The target is 7,8-dihydroneopterin aldolase from Alphaproteobacteria, an enzyme of folate biosynthesis.

Target sequence: MKQKIFIENFKTFASIGVYEHEKKDKQEIIINLEIILKKNKNLILDKLNNVSDYGQFRKIILNVIDFTHYNLLETLCDEIVKKIIKIDSVKKVKIKITKPKAFKDCEVSVQFSNN

The binder is a nanobody with this starting sequence: QVQLVESGGGLVQAGDSLRLSCAASGRTFSDYAMGWFRQALGKEREFVAVITRLGLNTYYTDSVKGRFTISRDNAKNTVYLQMNSLKPEDTAVYYCARLLYIGVNPSDFAKNVDYWGQGTQVTVSS

Predicted structure:
Amino acid sequence: MKQKIFIENFKTFASIGVYEHEKKDKQEIIINLEIILKKNKNLILDKLNNVSDYGQFRKIILNVIDFTHYNLLETLCDEIVKKIIKIDSVKKVKIKITKPKAFKDCEVSVQFSNN
Amino acid sequence: QVQLVESGGGLVQAGDSLRLSCAASGRTFSDYAMGWFRQALGKEREFVAVITRLGLNTYYTDSVKGRFTISRDNAKNTVYLQMNSLKPEDTAVYYCARLLYIGVNPSDFAKNVDYWGQGTQVTVSS
């Protein structure tokens, strides 16, 4: 049975976008992350070393966000996925990043996975 | 709007220590990296130290490594610079800064600042 970890509706601020006003201030983004873990035989023992630290994924996301300005959501998605898939316990990663204030009448999202 | 107010500067002798504080007003302090920069008389403003939003990573210019420590307390909206073993060449106006992002090249860190403090004078006599 596959184990999945979800980080849902992670709201933060990022320097992202191609327009000049987007380069001079951060904007709100919403991150949804789905991680499929490799099989772990030791889940029955209820020990921390048998379960991935959920906080590490949040820390990776924030470190990638703070590294530079991103022109495209696709680039930010790609950089986050690249960092997370390097973790030995991680089998598959799916990320969706939303700009909730991209337009008055709709939100814009990009989804990326390591299929 | 954001205001950054530095304190803790002064006149000291070589070998002394000082601790600078920077109080940030406004919301979202914990969403930003923070830094200390300095400007000596007749010189350009230079990077001293930067700390990430969670406090997990710190960066220092080479001349202060091992002597200065940047830290932050997000509950108090405050960033600190502990300056030990001060030298006359550390004499400068020290500025607190908020960064949009950190970047790769330390020579460009100042370009990524969106708000500067007013500065506090540090003078180290021989």
């Amino acid at each position: 049975m596959k184990q999945k970890i979800f980080i849902e509706n992670f709201k933060t601020f990022a320097s992202i976008g191609v327009y000049e006003h987007e380069k001079k201030d951060k904007q709100e983004i919403i991150i949804n992350l789905e991680i499929i873990l490799k099989k772990n035989k030791n889940l029955i023992l209820d020990k921390l070393n048998n379960v991935s630290d959920y906080g590490q994924f949040r820390k990776i996301i924030l470190n990638v966000i703070d590294f530079t300005h991103y022109n495209l959501l696709e680039t930010l998605c790609d950089e986050i996925v690249k960092k997370i898939i390097k973790i030995d316990s991680v089998k598959k990663v799916k990320i969706k990043i939303t700009k909730p204030k991209a337009f008055k009448d709709c939100e814009v999202s990009v989804q990326f996975s390591n299929n | 709007q954001v205001q950054l107010v530095e304190s803790g500067g002064g006149l000291v002798q070589a070998g002394d220590s000082l601790r600078l504080s920077c109080a940030a007003s406004g919301r979202t302090f914990s969403d930003y990296a923070m830094g200390w920069f300095r400007q000596a008389l007749g010189k350009e403003r230079e990077f001293v130290a930067v700390i990430t939003r969670l406090g997990l990573n710190t960066y220092y210019t080479d001349s202060v490594k091992g002597r200065f420590t940047i830290s932050r307390d997000n509950a108090k909206n405050t960033v600190y610079l502990q300056m030990n073993s001060l030298k006359p060449e550390d004499t400068a106006v020290y500025y607190c800064a908020r960064l949009l992002y950190i970047g790769v090249n330390p020579s460009d860190f100042a370009k990524n600042v969106d708000y500067w403090g007013q500065g506090t004078q540090v003078t180290v006599s021989s």

The site on the target spans a strand carrying T12 and F13, the nearby S15, a charged stretch from K23 to K26, and a helix and loop running from R58 to H69. Numbering is sequential along each chain and follows no antibody scheme. All structures and binding outcomes here come from computer models, not measurements.

The nanobody's CDR1 loop lies against target F13 and K26, CDR2 bridges the strand and helix, and CDR3 reaches both the end of the helix and the charged stretch. Each trial is compared with the working design, the best so far.

## Trial 1: I102F

Binder I102, in CDR3, forms a backbone-to-backbone hydrogen bond with target D66. With I102F, predicted affinity is essentially unchanged, so isoleucine stays. The ring adds packing against target D66 and F67, but extra contact evidently need not bring a benefit.

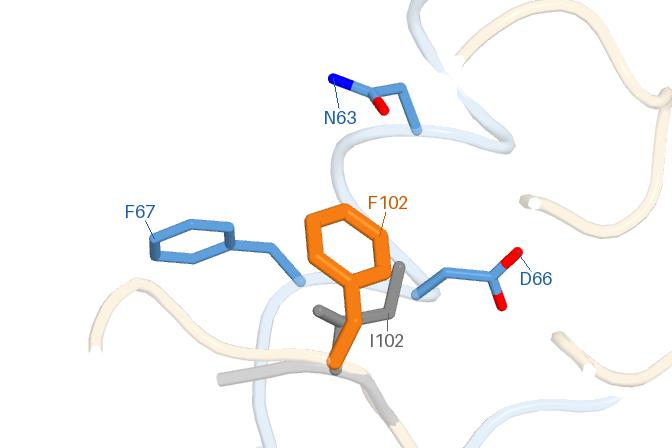
I102F beside target N63, D66 and F67, with the old side chain gray, the new one orange and target residues blue. In every panel, a dashed line is a polar contact in that particular model; only those that persist from model to model count as bonds in the text.

## Trial 2: R53N and L100F

R53N replaces a CDR2 arginine that hydrogen-bonds to target T12 and F13, rests on L62 and forms a salt bridge with D66. L100F enlarges a CDR3 leucine lying against target K24 and D25. The pair is predicted to weaken binding greatly. The variant cannot be placed reliably, though asparagine is probably too short to span the arginine's partners.

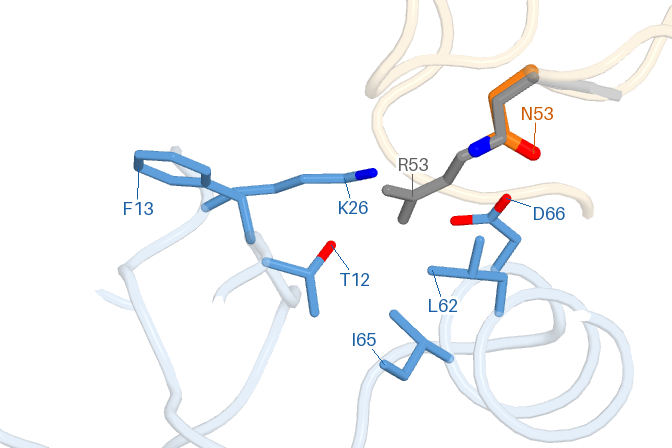
R53N, overlaid on the earlier pose, near target T12, F13, L62 and D66.

## Trial 3: Y32D, L54Y and Y101F

Binder Y32 touches target K26, L54 touches L62, and Y101 touches T68 and H69. Together, Y32D, L54Y and Y101F leave the modelled interface about as good as before, and none is kept. Binder D32 forms a salt bridge with K26, Y54 stays on L62, and F101 adds target F67. The mutations may each be neutral or may offset one another.

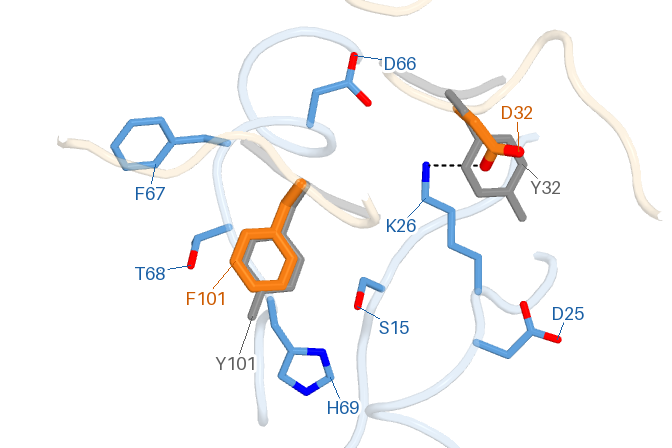
Y101F and Y32D with target K26, F67, T68 and H69.

## Trial 4: L100V and I102G

L100V shortens the side chain against target K24 and D25, while I102G strips the residue bonded to D66 down to its backbone. Predicted affinity decreases sharply, and no dependable binding geometry emerges. Glycine may make CDR3 too flexible, or valine may fill its space poorly.

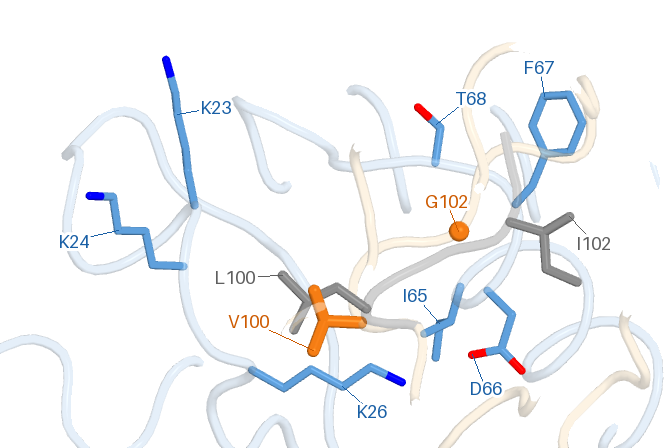
L100V and I102G, overlaid on the earlier pose, near target K24, D66 and F67.

## Trial 5: D31Y, Y101F and I102L

D31Y changes a CDR1 residue that touches target F13 and bonds through its backbone to K26. It comes with Y101F, beside target T68 and H69, and I102L, at the backbone bond to D66. The modelled interface improves, and all three enter the working design.

Binder Y31 and L102 keep their predecessors' contacts, while F101 adds target F67. Tyrosine plausibly suits the aromatic F13 better than a charged aspartate does, but this trial cannot assign credit.

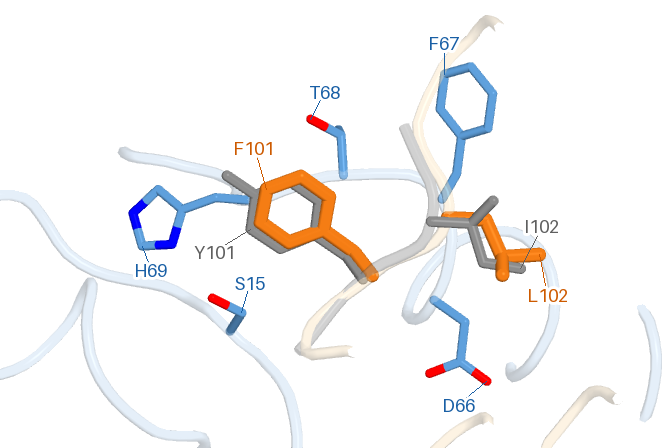
Y101F and I102L beside target D66, F67, T68 and H69.

## Trial 6: F101W

F101W enlarges the ring lying on target F67, T68 and H69. Predicted affinity holds about level, and F101 stays. Tryptophan also reaches target S15, and binder T28 meets F13, yet more bulk here seems to offer no advantage.

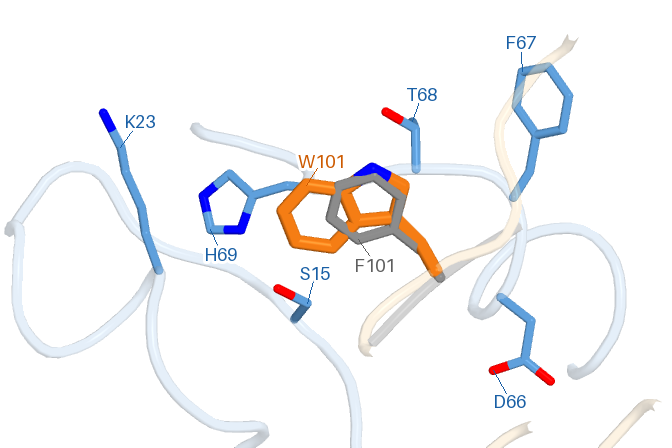
F101W among target S15, F67, T68 and H69.

## Trial 7: Y31R and L102A

Y31R replaces the tyrosine contacting target F13 and K26, and L102A trims the residue bonded to D66. These mutations are predicted to weaken binding. The nanobody shifts: R31 still touches F13 but loses the K26 bond, and A102 has no stable contact. The original side chains may help position the backbone for those bonds.

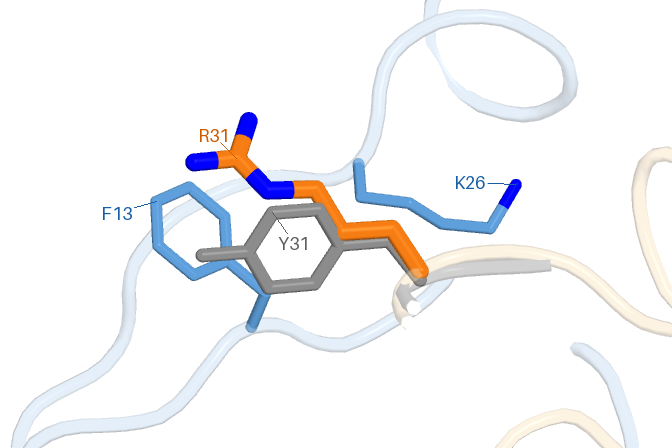
Y31R near target F13 and K26, with the old binder overlaid on the new pose.

## Trial 8: N57D and F101I

N57D adds negative charge at a CDR2 position that grazes target N63, and F101I removes the ring on F67, T68 and H69. Predicted affinity increases, and both mutations are carried forward.

Binder D57 only brushes target K59 and N63, I101 packs on T68 alone, and T28 gains F13. These contacts do not clearly explain the result, although attraction between D57 and the positive K59 may contribute.

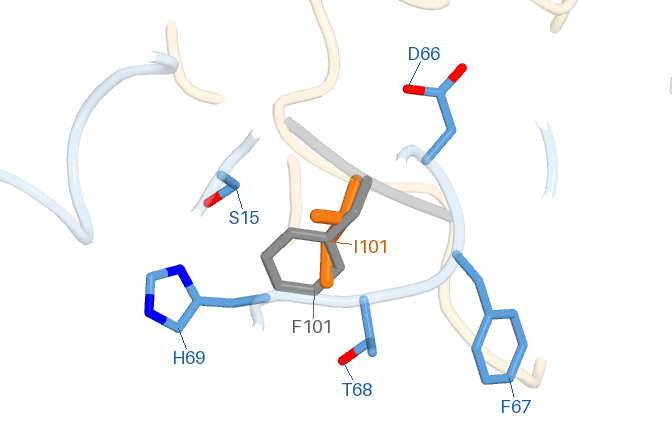
F101I beside target F67, T68 and H69.

## Trial 9: Y31R

Y31R now acts alone on the tyrosine contacting target F13 and K26. The modelled interface deteriorates severely. Arginine keeps both contacts, but binder T28 loses F13 and binder L100 loses S15 and K24. An aromatic ring probably fits better against F13, and positive charge may be unwelcome near K26.

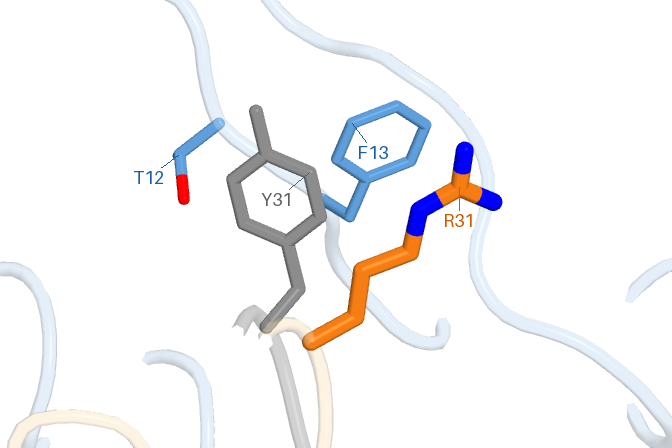
Y31R beside target T12 and F13.

## Trial 10: D114N

Binder D114, in CDR3, sits close to the similarly negative target D25. D114N is predicted to strengthen binding and joins the working design. Asparagine hydrogen-bonds to the backbone of target K24. Elsewhere, binder I101 gains F67, while Y32 loses a bond to D25 and L100 leaves K24. The likely benefit is that a side chain of nearly the same shape trades repulsion for a hydrogen bond.

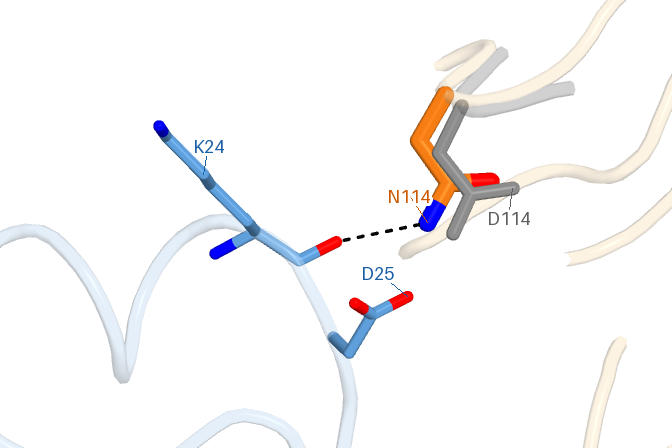
D114N beside target K24 and D25.

## Trial 11: Y32K and I101S

Y32K replaces a ring that packs on target K26 and bonds to its backbone, while I101S changes the residue on F67 and T68. Predicted affinity decreases steeply, with no trustworthy placement of the nanobody. Lysine may repel K26, and serine offers little nonpolar surface to F67.

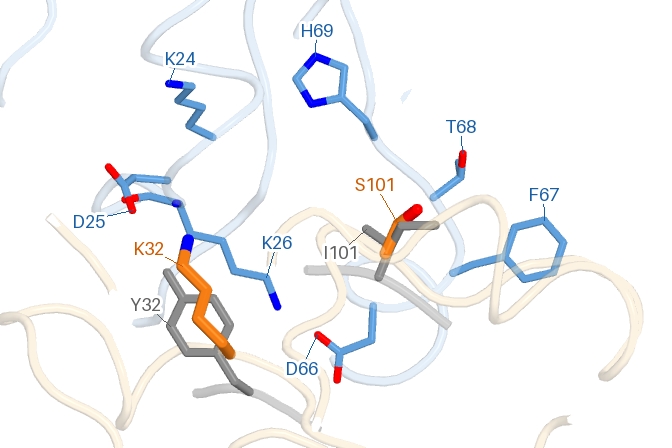
I101S and Y32K with target D25, K26, F67 and T68.

## Trial 12: L54F, L100K and G103D

Binder L54 rests on target L62, L100 lies against S15 and D25, and G103 shares a backbone hydrogen bond with F67. Combining L54F, L100K and G103D is predicted to weaken binding greatly. F54 retains L62, K100 turns to target K23, and D103 hardly reaches F67. The lost backbone bond and the added charge beside target lysines are both plausible causes.

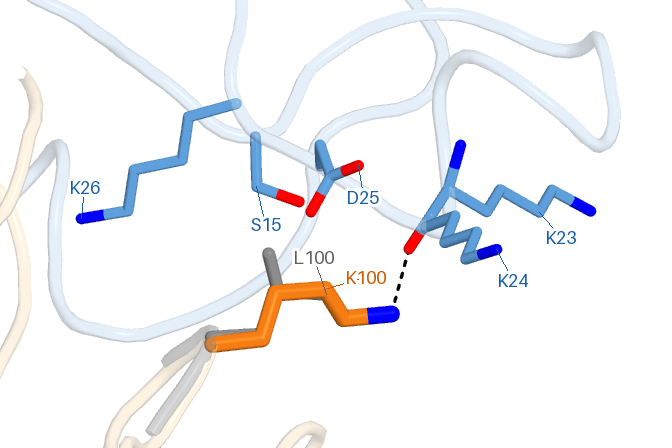
L100K near target S15, K23, K24 and D25.

## Trial 13: L100I, L102W and G103L

L100I reshapes the side chain on target S15 and D25, while L102W and G103L enlarge the residues bonded to D66 and F67. A large decrease in predicted affinity follows. Binder I100 touches K24 and D25, and W102 keeps its bond. L103 packs on target F67 and T68 but loses its backbone bond, and binder N114 loses its bond to K24. Both replacements of G103 have lacked the F67 bond, suggesting that glycine permits the close approach it needs.

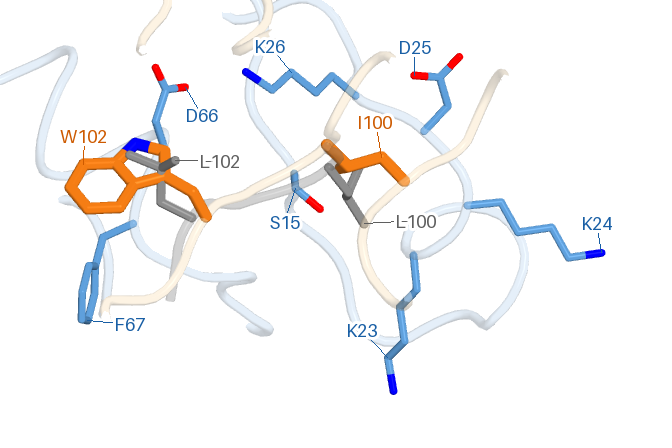
L100I and L102W with target K24, D25, D66 and F67.

## Trial 14: L100R and V104N

L100R and V104N put polar side chains where the binder touches target S15 and D25, and F67, respectively. The modelled interface deteriorates. R100 hydrogen-bonds to target S15 and the K23 backbone, and N104 remains on F67. The new bonds may not repay the cost of placing arginine among lysines or an amide against a nonpolar ring.

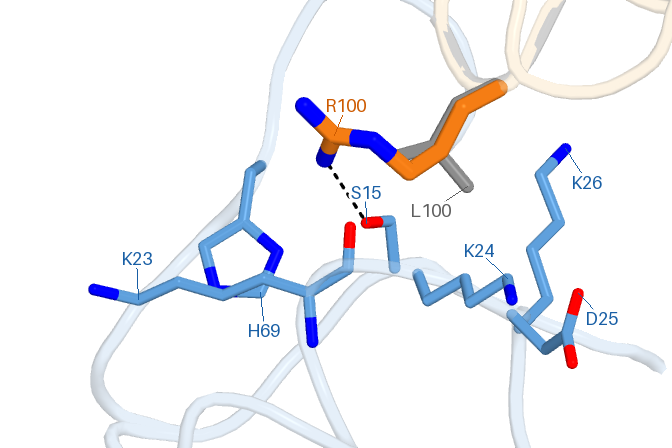
L100R near target S15, K23, K24 and D25.

## Trial 15: Y31R and R53I

Binder Y31 now touches target T12 as well as F13 and K26, while R53 links T12 and F13 to L62 and D66. With Y31R and R53I, predicted affinity decreases sharply. R31 loses T12, and I53 retains only L62. Y31R was costly alone, so the contribution of the lost polar bonds at position 53 is uncertain.

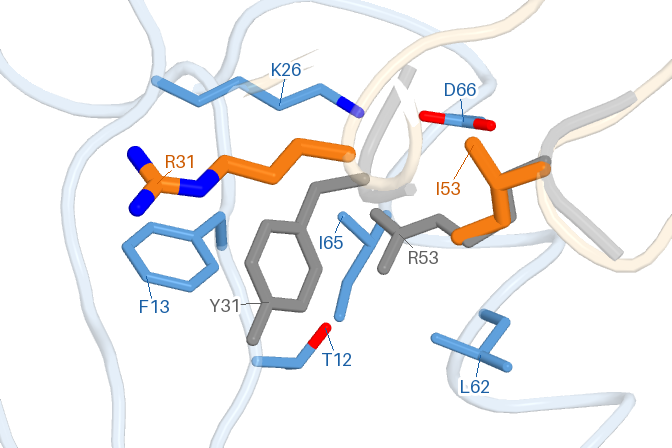
R53I and Y31R among target T12, F13, K26, L62 and D66.

## Trial 16: Y31Q, R53T and I101V

Y31Q removes the ring on target T12 and F13, R53T shortens the link from that strand to D66, and I101V trims the residue on F67 and T68. The modelled interface deteriorates greatly. Q31 loses T12, T53 only skims target K26 and D66, and V101 loses F67. The smaller side chains probably lack the necessary reach.

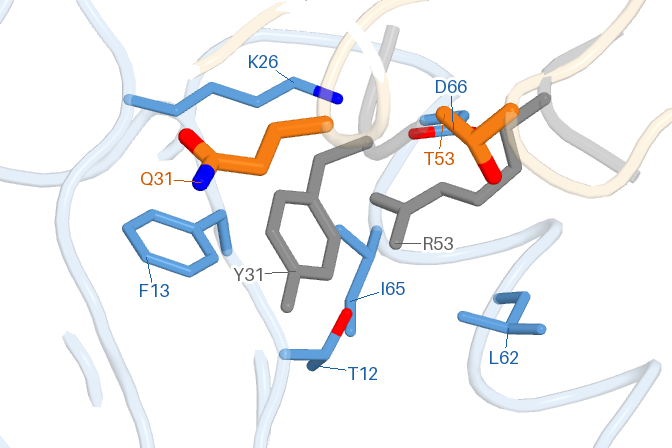
R53T and Y31Q among target T12, F13, K26 and D66.

## Trial 17: Y31S and L54A

Y31S shrinks the side chain on target T12 and F13, and L54A shrinks the one on L62. The pair is predicted to weaken binding. S31 keeps F13 and the backbone bond to K26 but loses T12, while A54 makes no lasting contact. Reduced nonpolar packing is the likely cause.

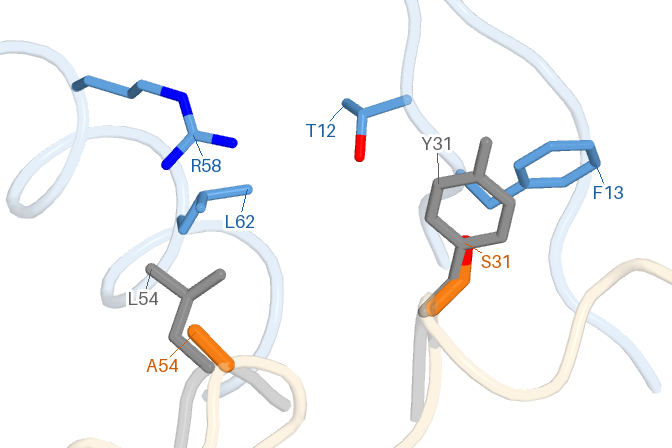
Y31S and L54A with target T12, F13, R58 and L62.

## Trial 18: Y32S, R53K and I101D

Y32S removes the ring on target K26, R53K changes the group bonding to T12, F13 and D66, and I101D puts charge beside F67 and T68. Predicted affinity decreases greatly, and the binding geometry is too uncertain to read. Lysine preserves charge but may not reproduce arginine's hydrogen bonds, although either accompanying mutation could also be responsible.

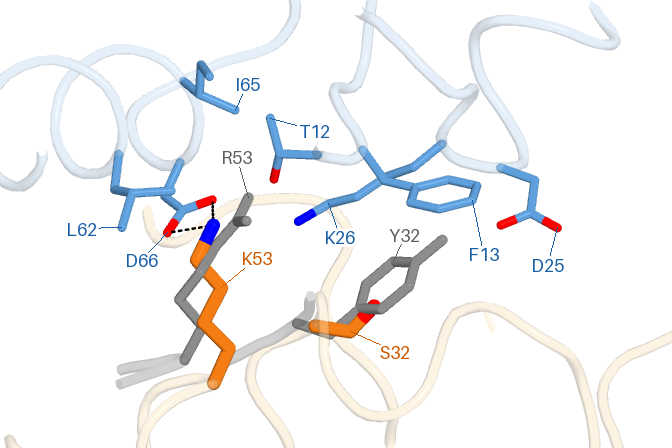
R53K and Y32S among target T12, F13, K26 and D66.

## The final design

The best design is the one from trial 10, which differs from the start by D31Y, N57D, Y101I, I102L and D114N. It is predicted to bind far more strongly than the starting nanobody, and its interface is modelled with confidence.

Final sequence: QVQLVESGGGLVQAGDSLRLSCAASGRTFSYYAMGWFRQALGKEREFVAVITRLGLDTYYTDSVKGRFTISRDNAKNTVYLQMNSLKPEDTAVYYCARLLILGVNPSDFAKNVNYWGQGTQVTVSS

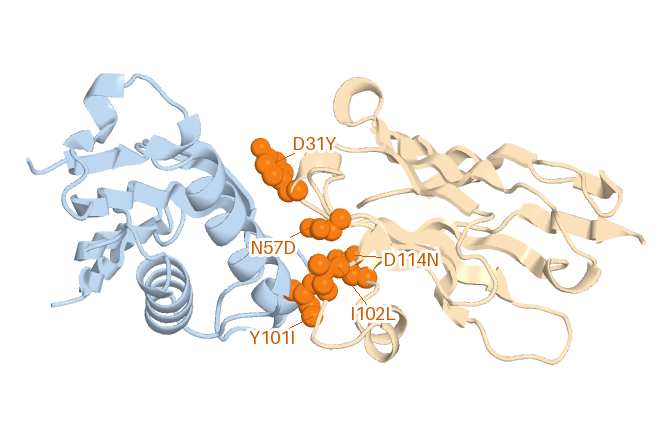
The final complex, with the target pale blue, the binder pale orange and side chains that differ from the start as orange spheres.

## What the target wants

The predictions favor tyrosine at binder position 31, against target T12 and F13, and neutral asparagine at 114, beside K24 and D25. Single mutations support both choices. On evidence from combined mutations, they also favor arginine at 53 to link strand and helix, a leucine or ring at 54 to cover target L62, and leucine at 100. Position 32, facing target K26, appears to accept tyrosine or aspartate.

At the end of the helix, the favored binder makes backbone bonds from 102 and 103 to target D66 and F67, with leucine at 102, glycine at 103 and nonpolar neighbors at 101 and 104. Isoleucine at 101 is favored together with aspartate at 57, while larger rings at 101 or 102 bring no predicted gain. The predictions argue against positive charge at 31, 32 or 100, negative charge at 114, polar residues at 101, and very small side chains at 102.